# A nanobody against an EAL domain-containing protein

The target is an EAL domain-containing protein from Gammaproteobacteria.

Target sequence: MKFNFLGQDAELTWYSQDIITASVDTIYGREILCRGFITASQSLIPMAELFSYLYANPALLLEMTCQQIKDSYQESVTTKTPNIKTWINLAGQLITDNDLFEYLYTNVLCSLTVQQKQNLVLEICEDDISDEVVVARLSFLKTHGFIIAMDDFGSGHSNLLRLSHIHFDIIKLDLQLLAKVPDDLWAASFYREIVNVCSSVGSLIVAEGVETSLQSDFVRWAGVDLIQGFLYSKPKPLKQSYS

Starting nanobody: QVQLVESGGGLVQPGGSLRLSCAASGFPPGEFSKYVMGWFRQAPGQGLEAVAAISGSGGSTYYADSVKGRFTISRDNSKNTLYLQMNSLRAEDTAVYYCAAGIRLRGIRPSLVVYWGQGTLVTVSS

A model of the two together, with the target as the first chain:
Amino acid sequence: MKFNFLGQDAELTWYSQDIITASVDTIYGREILCRGFITASQSLIPMAELFSYLYANPALLLEMTCQQIKDSYQESVTTKTPNIKTWINLAGQLITDNDLFEYLYTNVLCSLTVQQKQNLVLEICEDDISDEVVVARLSFLKTHGFIIAMDDFGSGHSNLLRLSHIHFDIIKLDLQLLAKVPDDLWAASFYREIVNVCSSVGSLIVAEGVETSLQSDFVRWAGVDLIQGFLYSKPKPLKQSYS
Amino acid sequence: QVQLVESGGGLVQPGGSLRLSCAASGFPPGEFSKYVMGWFRQAPGQGLEAVAAISGSGGSTYYADSVKGRFTISRDNSKNTLYLQMNSLRAEDTAVYYCAAGIRLRGIRPSLVVYWGQGTLVTVSS
């Protein structure tokens, strides 16, 4: 996907990272990630600069999100992987802004089949869930058959009241919660209690940032449903690329 | 390639019975028994409803309130097969029935499913 980055010709490409089931070690889904390159130099745009630019340019952010959904559906058809769920990051601005949300829903989400909706996971950063408009629009999407995941739970701004207002199908636990696990007994006990709280509301629980087999053994014992981390999958180019 | 193939659907009169089967193939040896297996249904113009589910060992089951006492789920792990016995069928049971392999029994719903069958139509009509 071509775009202008600070007066330079640039390209967005998609990467993916597998999310596996803790119980049977199969691929549950793939998180679609973005990479940006300056066309002339083929140099990687640093991720912090890229996302700062995208968030400052809502029309581009919307176009990227729409294209990721379209390209991921095409990839699942081409590779005959209709059961593997596609995880798309949905920026809070696309939910709060009336025109951006209307465009996204009307032009992309509304026309999806029941099967397509069941194979799409819309991932929302916890910090983006800040007001009643976001809550209402996420609830609207859930009632229309979309799977909603909360990202970065436990990152320092977590609000249990949010869990009482919206039932998230999936909760992703922030990777920082594993930093001292399993060696620190307090950190390990705390992690398990967070898993219990999130599980008690009926959500699927993802352990992020799993890098060691000891971490993997611990999160499985703690009762997480899904695992994501470099132990199992590093980000890799999406097999279908559209230029 | 894991595949789930349903059979046993068809037309039946109210009060009648049908038995659905789901043949699973493509699982590594011993891996079928690791999955929670279930039946979902979709009536025309409606979303997917969890009908019944059974743990990997067969020791625990779930039934929707609308089918309790009429439907019985079972599995045969030696044949990689799932069954649904449907008795006392009603017009509201008319739907496409899907075999599903999931990761958890508690709170079974479509987001817990990792493999879907293609579906078999059950029509309950006089």

Every structure and every change in binding described here is a computed prediction, not a measurement.

## CDR1 and target Val24

The first step mutates binder Tyr35→Glu (numbering is sequential along each chain). The resulting sequence is predicted to bind far more loosely than the parent, meaning the best design so far. Tyr35 rests against target Val24, whereas the variant has no reliable bound arrangement. A carboxylate is probably a poor partner for that nonpolar side chain.

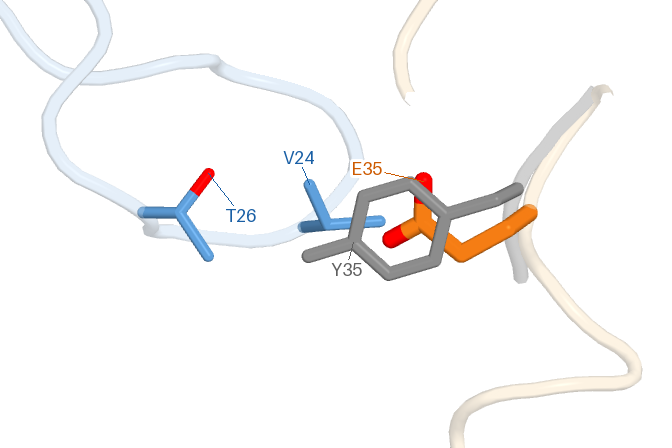
Tyr35→Glu laid onto the parent's pose, with the old side chain gray, the new one orange, and target Val24 and Thr26 blue. Each close-up shows one of several predicted models, with close polar atoms joined by dashes; a bond that most other predictions lack is treated as absent in the text.

## CDR3 along target Ile147, Asp169 and Leu204

Pairing Arg109→Val with Leu112→Tyr yields a binder expected to grip much less firmly than the parent. Arg109 hydrogen-bonds to the backbone of target Asp169 and Gly202, and Leu112 lies against target Leu204. The double mutant cannot be placed with confidence, and neither mutation can be blamed alone.

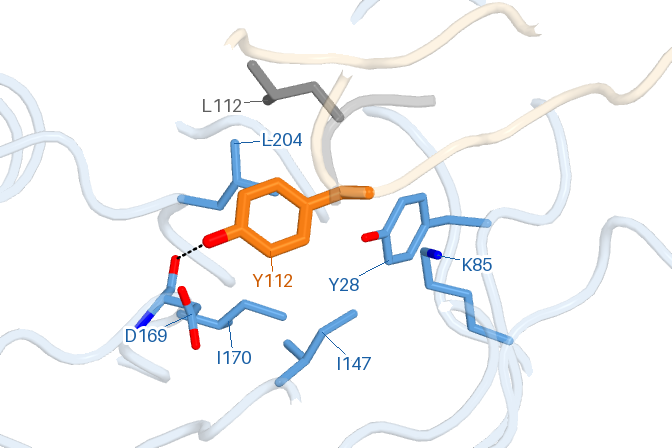
Leu112→Tyr, with target residues including Tyr28, Ile147 and Leu204.

Predicted affinity after Ser111→Ala stands above the parent's, so this variant becomes the new parent. Alanine keeps the hydrogen bond to target Tyr28, which uses the binder's backbone, and still contacts target Ile147. Binder Trp116 also gains a hydrogen bond to target Gln118. Shedding the hydroxyl plausibly suits the nonpolar isoleucine without adding bulk.

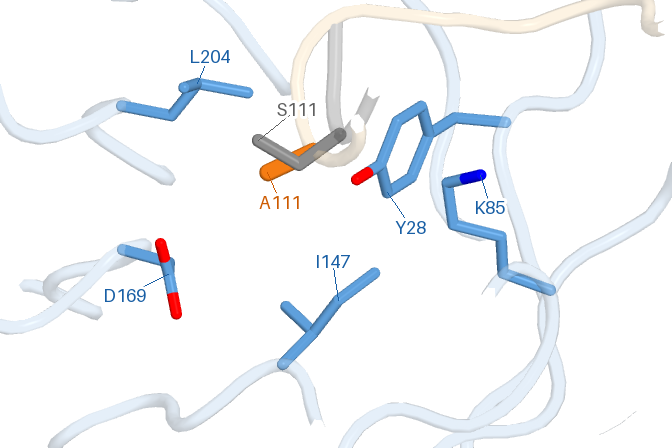
Ser111→Ala, with target Tyr28, Lys85, Ile147, Asp169 and Leu204.

Carrying Arg109→Asp, the binder is severely impaired in modelled binding. In the parent, Arg109 now adds a salt bridge with target Asp169 to its hydrogen bonds. The variant finds no convincing fit, perhaps because it sets one negative charge beside another.

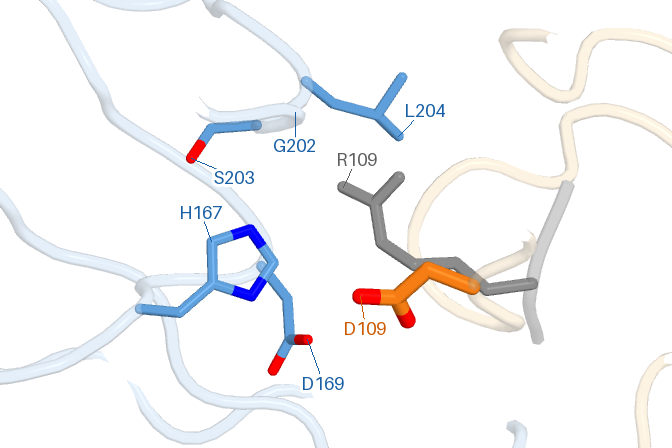
Arg109→Asp, with target residues including His167, Asp169 and Gly202.

With Ala111→Gln on the binder, computed affinity falls sharply relative to the parent. Alanine's contacts with target Tyr28 and Ile147 give way to an uncertain placement, suggesting that glutamine is too long or too polar for this spot.

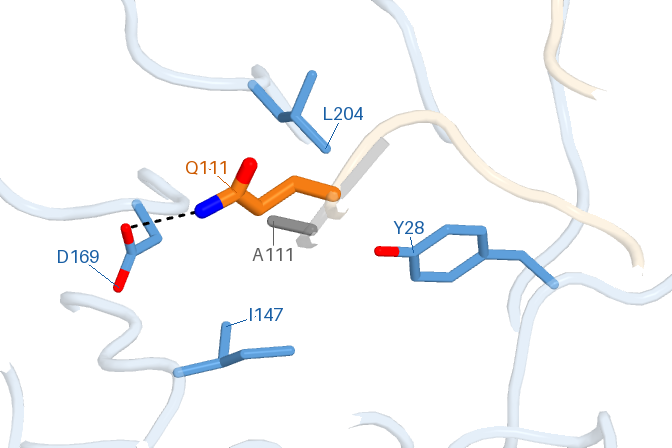
Ala111→Gln, with target Tyr28, Ile147, Asp169 and Leu204.

The sequence containing Leu112→Ala is predicted to bind more tightly, and it is carried forward. Alanine only grazes target Leu204, where leucine sat firmly, and binder Arg109 loses its hydrogen bond to the backbone of target Asp169. In exchange, binder Ile103 reaches target Leu226, while binder Arg104 settles against Leu204 and hydrogen-bonds to the backbone of target Ser203. Trimming one side chain may let the rest of the loop fit better.

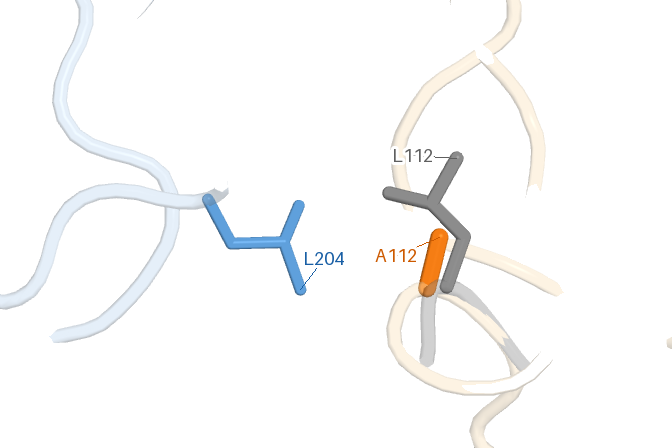
Leu112→Ala beside target Leu204.

## CDR3 near target Asn83, Lys85 and Gly202

Val113→Trp yields a binder expected to hold the target far less firmly than the parent does. The backbone of Val113 hydrogen-bonds to target Lys85, and the variant has no dependable pose. A backbone contact does not explain this result, though the bulky indole could disturb the loop's shape.

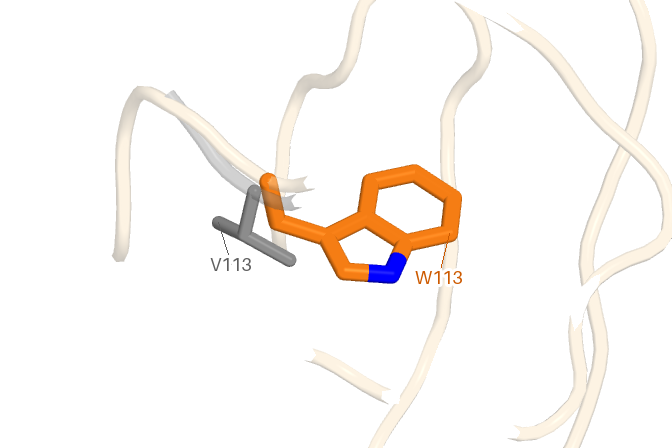
Val113→Trp laid onto the parent's pose, with no target residue near enough to draw.

Computed affinity after Tyr115→Thr stands far below the parent's. Tyrosine leans on target Asn83, while the threonine variant cannot be positioned reliably. Losing that contact is one possible cause, but threonine also branches close to the backbone and may alter the local conformation.

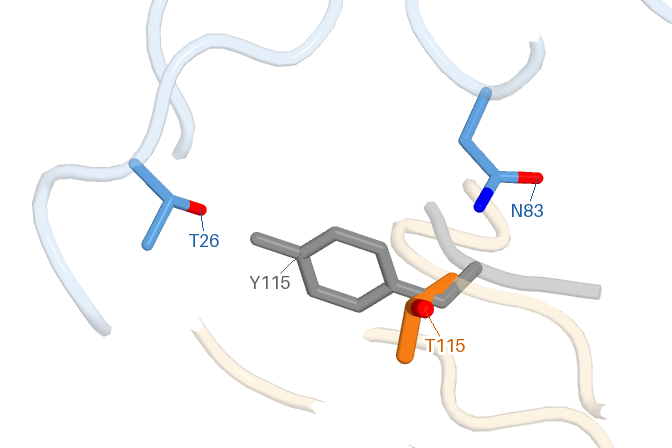
Tyr115→Thr, with target Thr26 and Asn83.

Carrying Arg109→Gln, the binder is essentially unchanged in predicted binding, and the parent stays. Glutamine gives up the hydrogen bond that arginine makes to target His167 in this parent, but keeps the one to the backbone of target Gly202. Binder Arg104 gains a hydrogen bond to the backbone of target Ser199, and binder Ala111 meets target Ile170. A positive charge at position 109 therefore seems dispensable.

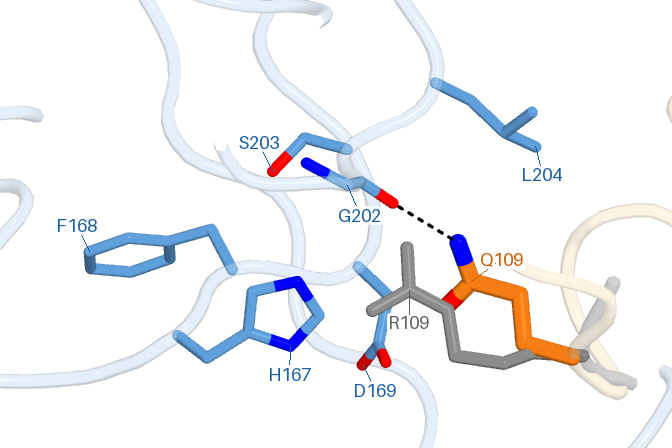
Arg109→Gln, with target residues including His167, Asp169 and Gly202.

## Nonpolar contacts at target Val24, Leu204 and Ile147

With Tyr35→Ile and Ala112→Tyr together, modelled affinity drops steeply. The parent's Tyr35 contacts target Val24 and its Ala112 brushes target Leu204, but no trustworthy complex emerges for the variant. Both designs with Tyr112 fare badly, which hints at crowding, although each carries another mutation that could be responsible.

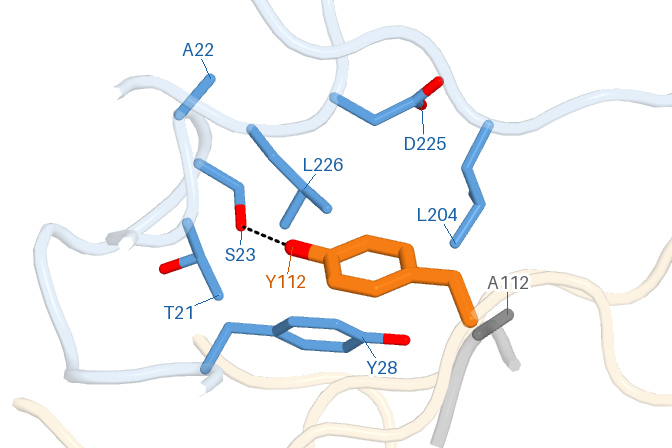
Ala112→Tyr, with target residues including Thr21, Tyr28, Leu204 and Leu226.

The sequence containing Ala112→Gly is predicted to bind about as tightly as the parent, which is retained. Glycine, like alanine, only skims target Leu204. Binder Arg109 gains packing against target Gly202, while framework Leu48 and Trp116 lose theirs against target Val114 and Gln118, respectively. The alanine methyl apparently contributes little.

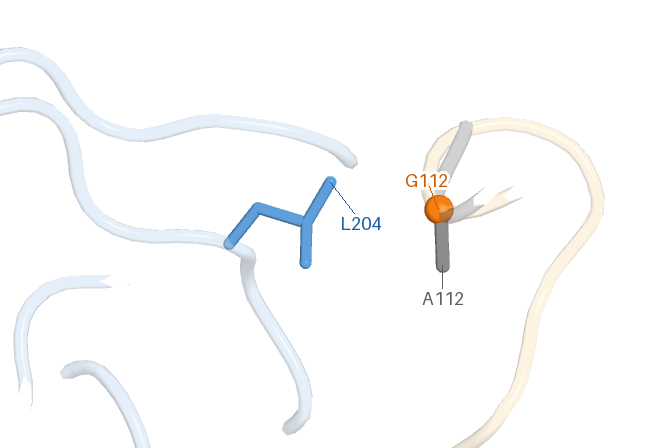
Ala112→Gly beside target Leu204.

Ala111→Val yields a binder with a much weaker computed grip. Alanine fits against target Tyr28 and Ile147, whereas the valine variant has no well-defined binding mode. Since valine is also nonpolar, size or branching is the likelier problem.

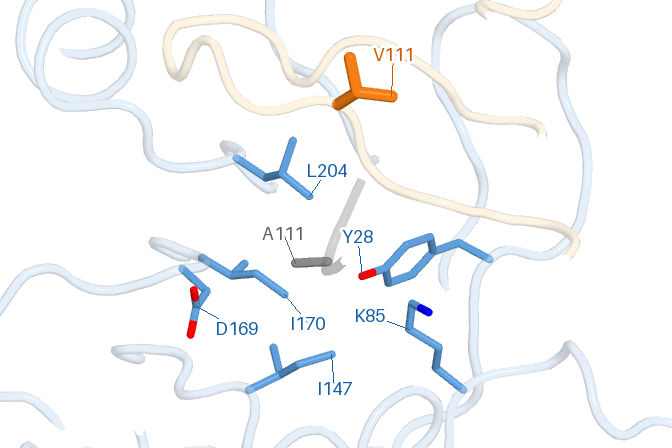
Ala111→Val laid onto the parent's pose, with target residues including Tyr28, Lys85 and Ile147.

## CDR3 from target Ser199 across to Asn83

Predicted affinity after Arg106→Ser and Ile108→Phe stands above the parent's, and both mutations are kept. Arg106 has only a marginal contact with target Ser199, and serine makes no lasting contact at all. Neither residue at position 108 engages the target steadily. Binder Arg104 gains packing against target Asp225, so the effect may be indirect, but the contacts do not settle why the pair helps or which mutation matters.

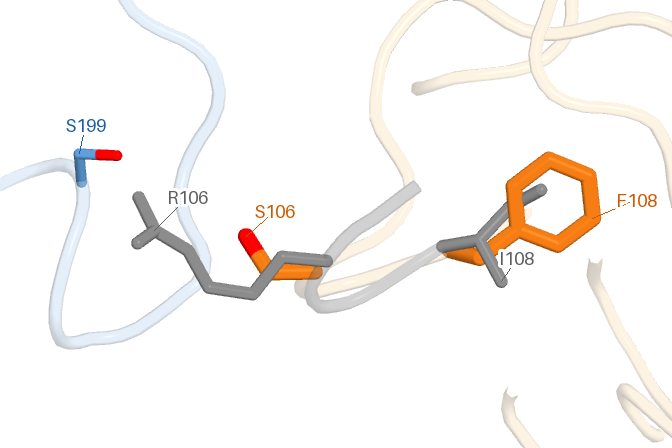
Arg106→Ser and Ile108→Phe, with target Ser199.

Carrying Ala111→Leu, the binder is greatly impaired in predicted binding. Leucine keeps the contacts with target Tyr28 and Ile147 and adds target Lys85, Asp169, Ile170 and Leu204. However, binder Leu48 loses target Val114 and Gln118, and binder Ile103 loses target Leu226. The larger side chain seems to wedge the partners apart, so extra local contacts can be misleading.

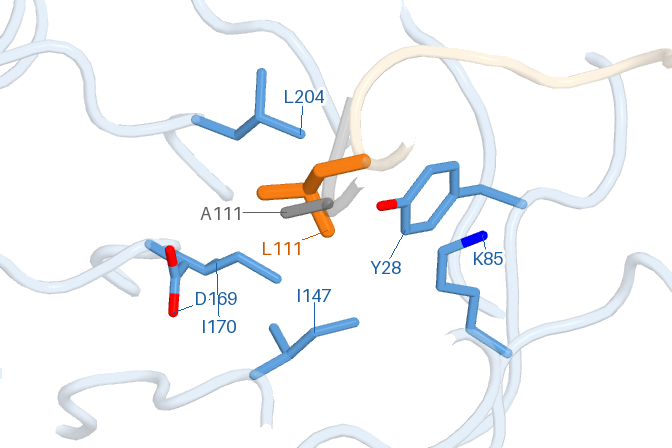
Ala111→Leu, with target Tyr28, Lys85, Ile147, Asp169, Ile170 and Leu204.

With Arg109→Ser and Tyr115→Ser on the binder, computed affinity roughly matches the parent's, and the pair is not adopted. Position 109 loses its salt bridge to target Asp169 and its hydrogen bond to target Gly202, and Ser115 scarcely reaches target Asn83. Binder Arg104 trades packing against target Asp225 for a hydrogen bond to the backbone of target Ser199. In this background neither original side chain looks essential, so losing the ring may not explain the earlier Tyr115→Thr result.

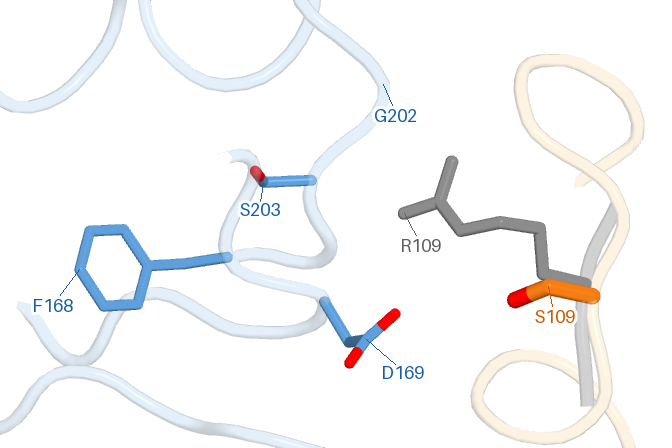
Arg109→Ser, with target Phe168, Asp169, Gly202 and Ser203.

## The whole interface

The best design combines Arg106→Ser, Ile108→Phe, Ser111→Ala and Leu112→Ala. It is predicted to bind far better than the starting nanobody, with a confidently modelled interface.

Final sequence: QVQLVESGGGLVQPGGSLRLSCAASGFPPGEFSKYVMGWFRQAPGQGLEAVAAISGSGGSTYYADSVKGRFTISRDNSKNTLYLQMNSLRAEDTAVYYCAAGIRLSGFRPAAVVYWGQGTLVTVSS

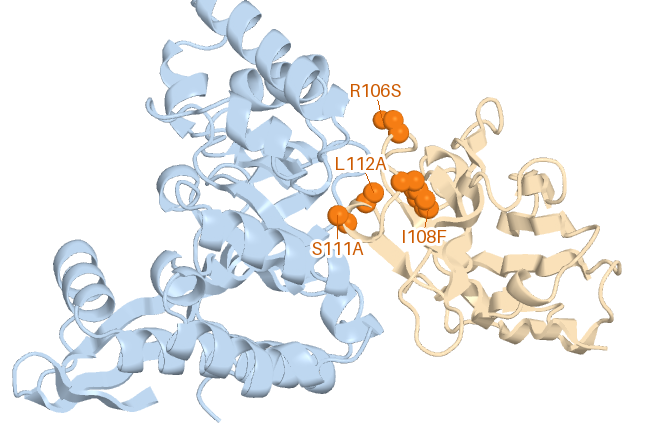
The final complex, with the target pale blue, the binder pale orange and the side chains that differ from the start as orange spheres.

The predictions favor a binder led by CDR3, with backbone hydrogen bonds from Ala111, Val113 and the adjoining framework Trp116 to target Tyr28, Lys85 and Asn83, respectively. Binder Ile103 covers target Thr21, Leu204 and Leu226, and binder Arg104 forms a salt bridge with target Asp225, although neither position is tested by mutation.

The clearest preference is for small side chains: alanine at binder position 111, and alanine or glycine at 112. Position 109 accepts arginine or a neutral polar residue, and Ser106 with Phe108 is favored as a pair. The predictions also support keeping Tyr35 against target Val24, along with Val113 and Tyr115, though Ser115 is tolerated alongside Ser109. They disfavor acidic residues at 35 or 109, larger side chains at 111, tryptophan at 113, threonine at 115 and, less certainly, tyrosine at 112.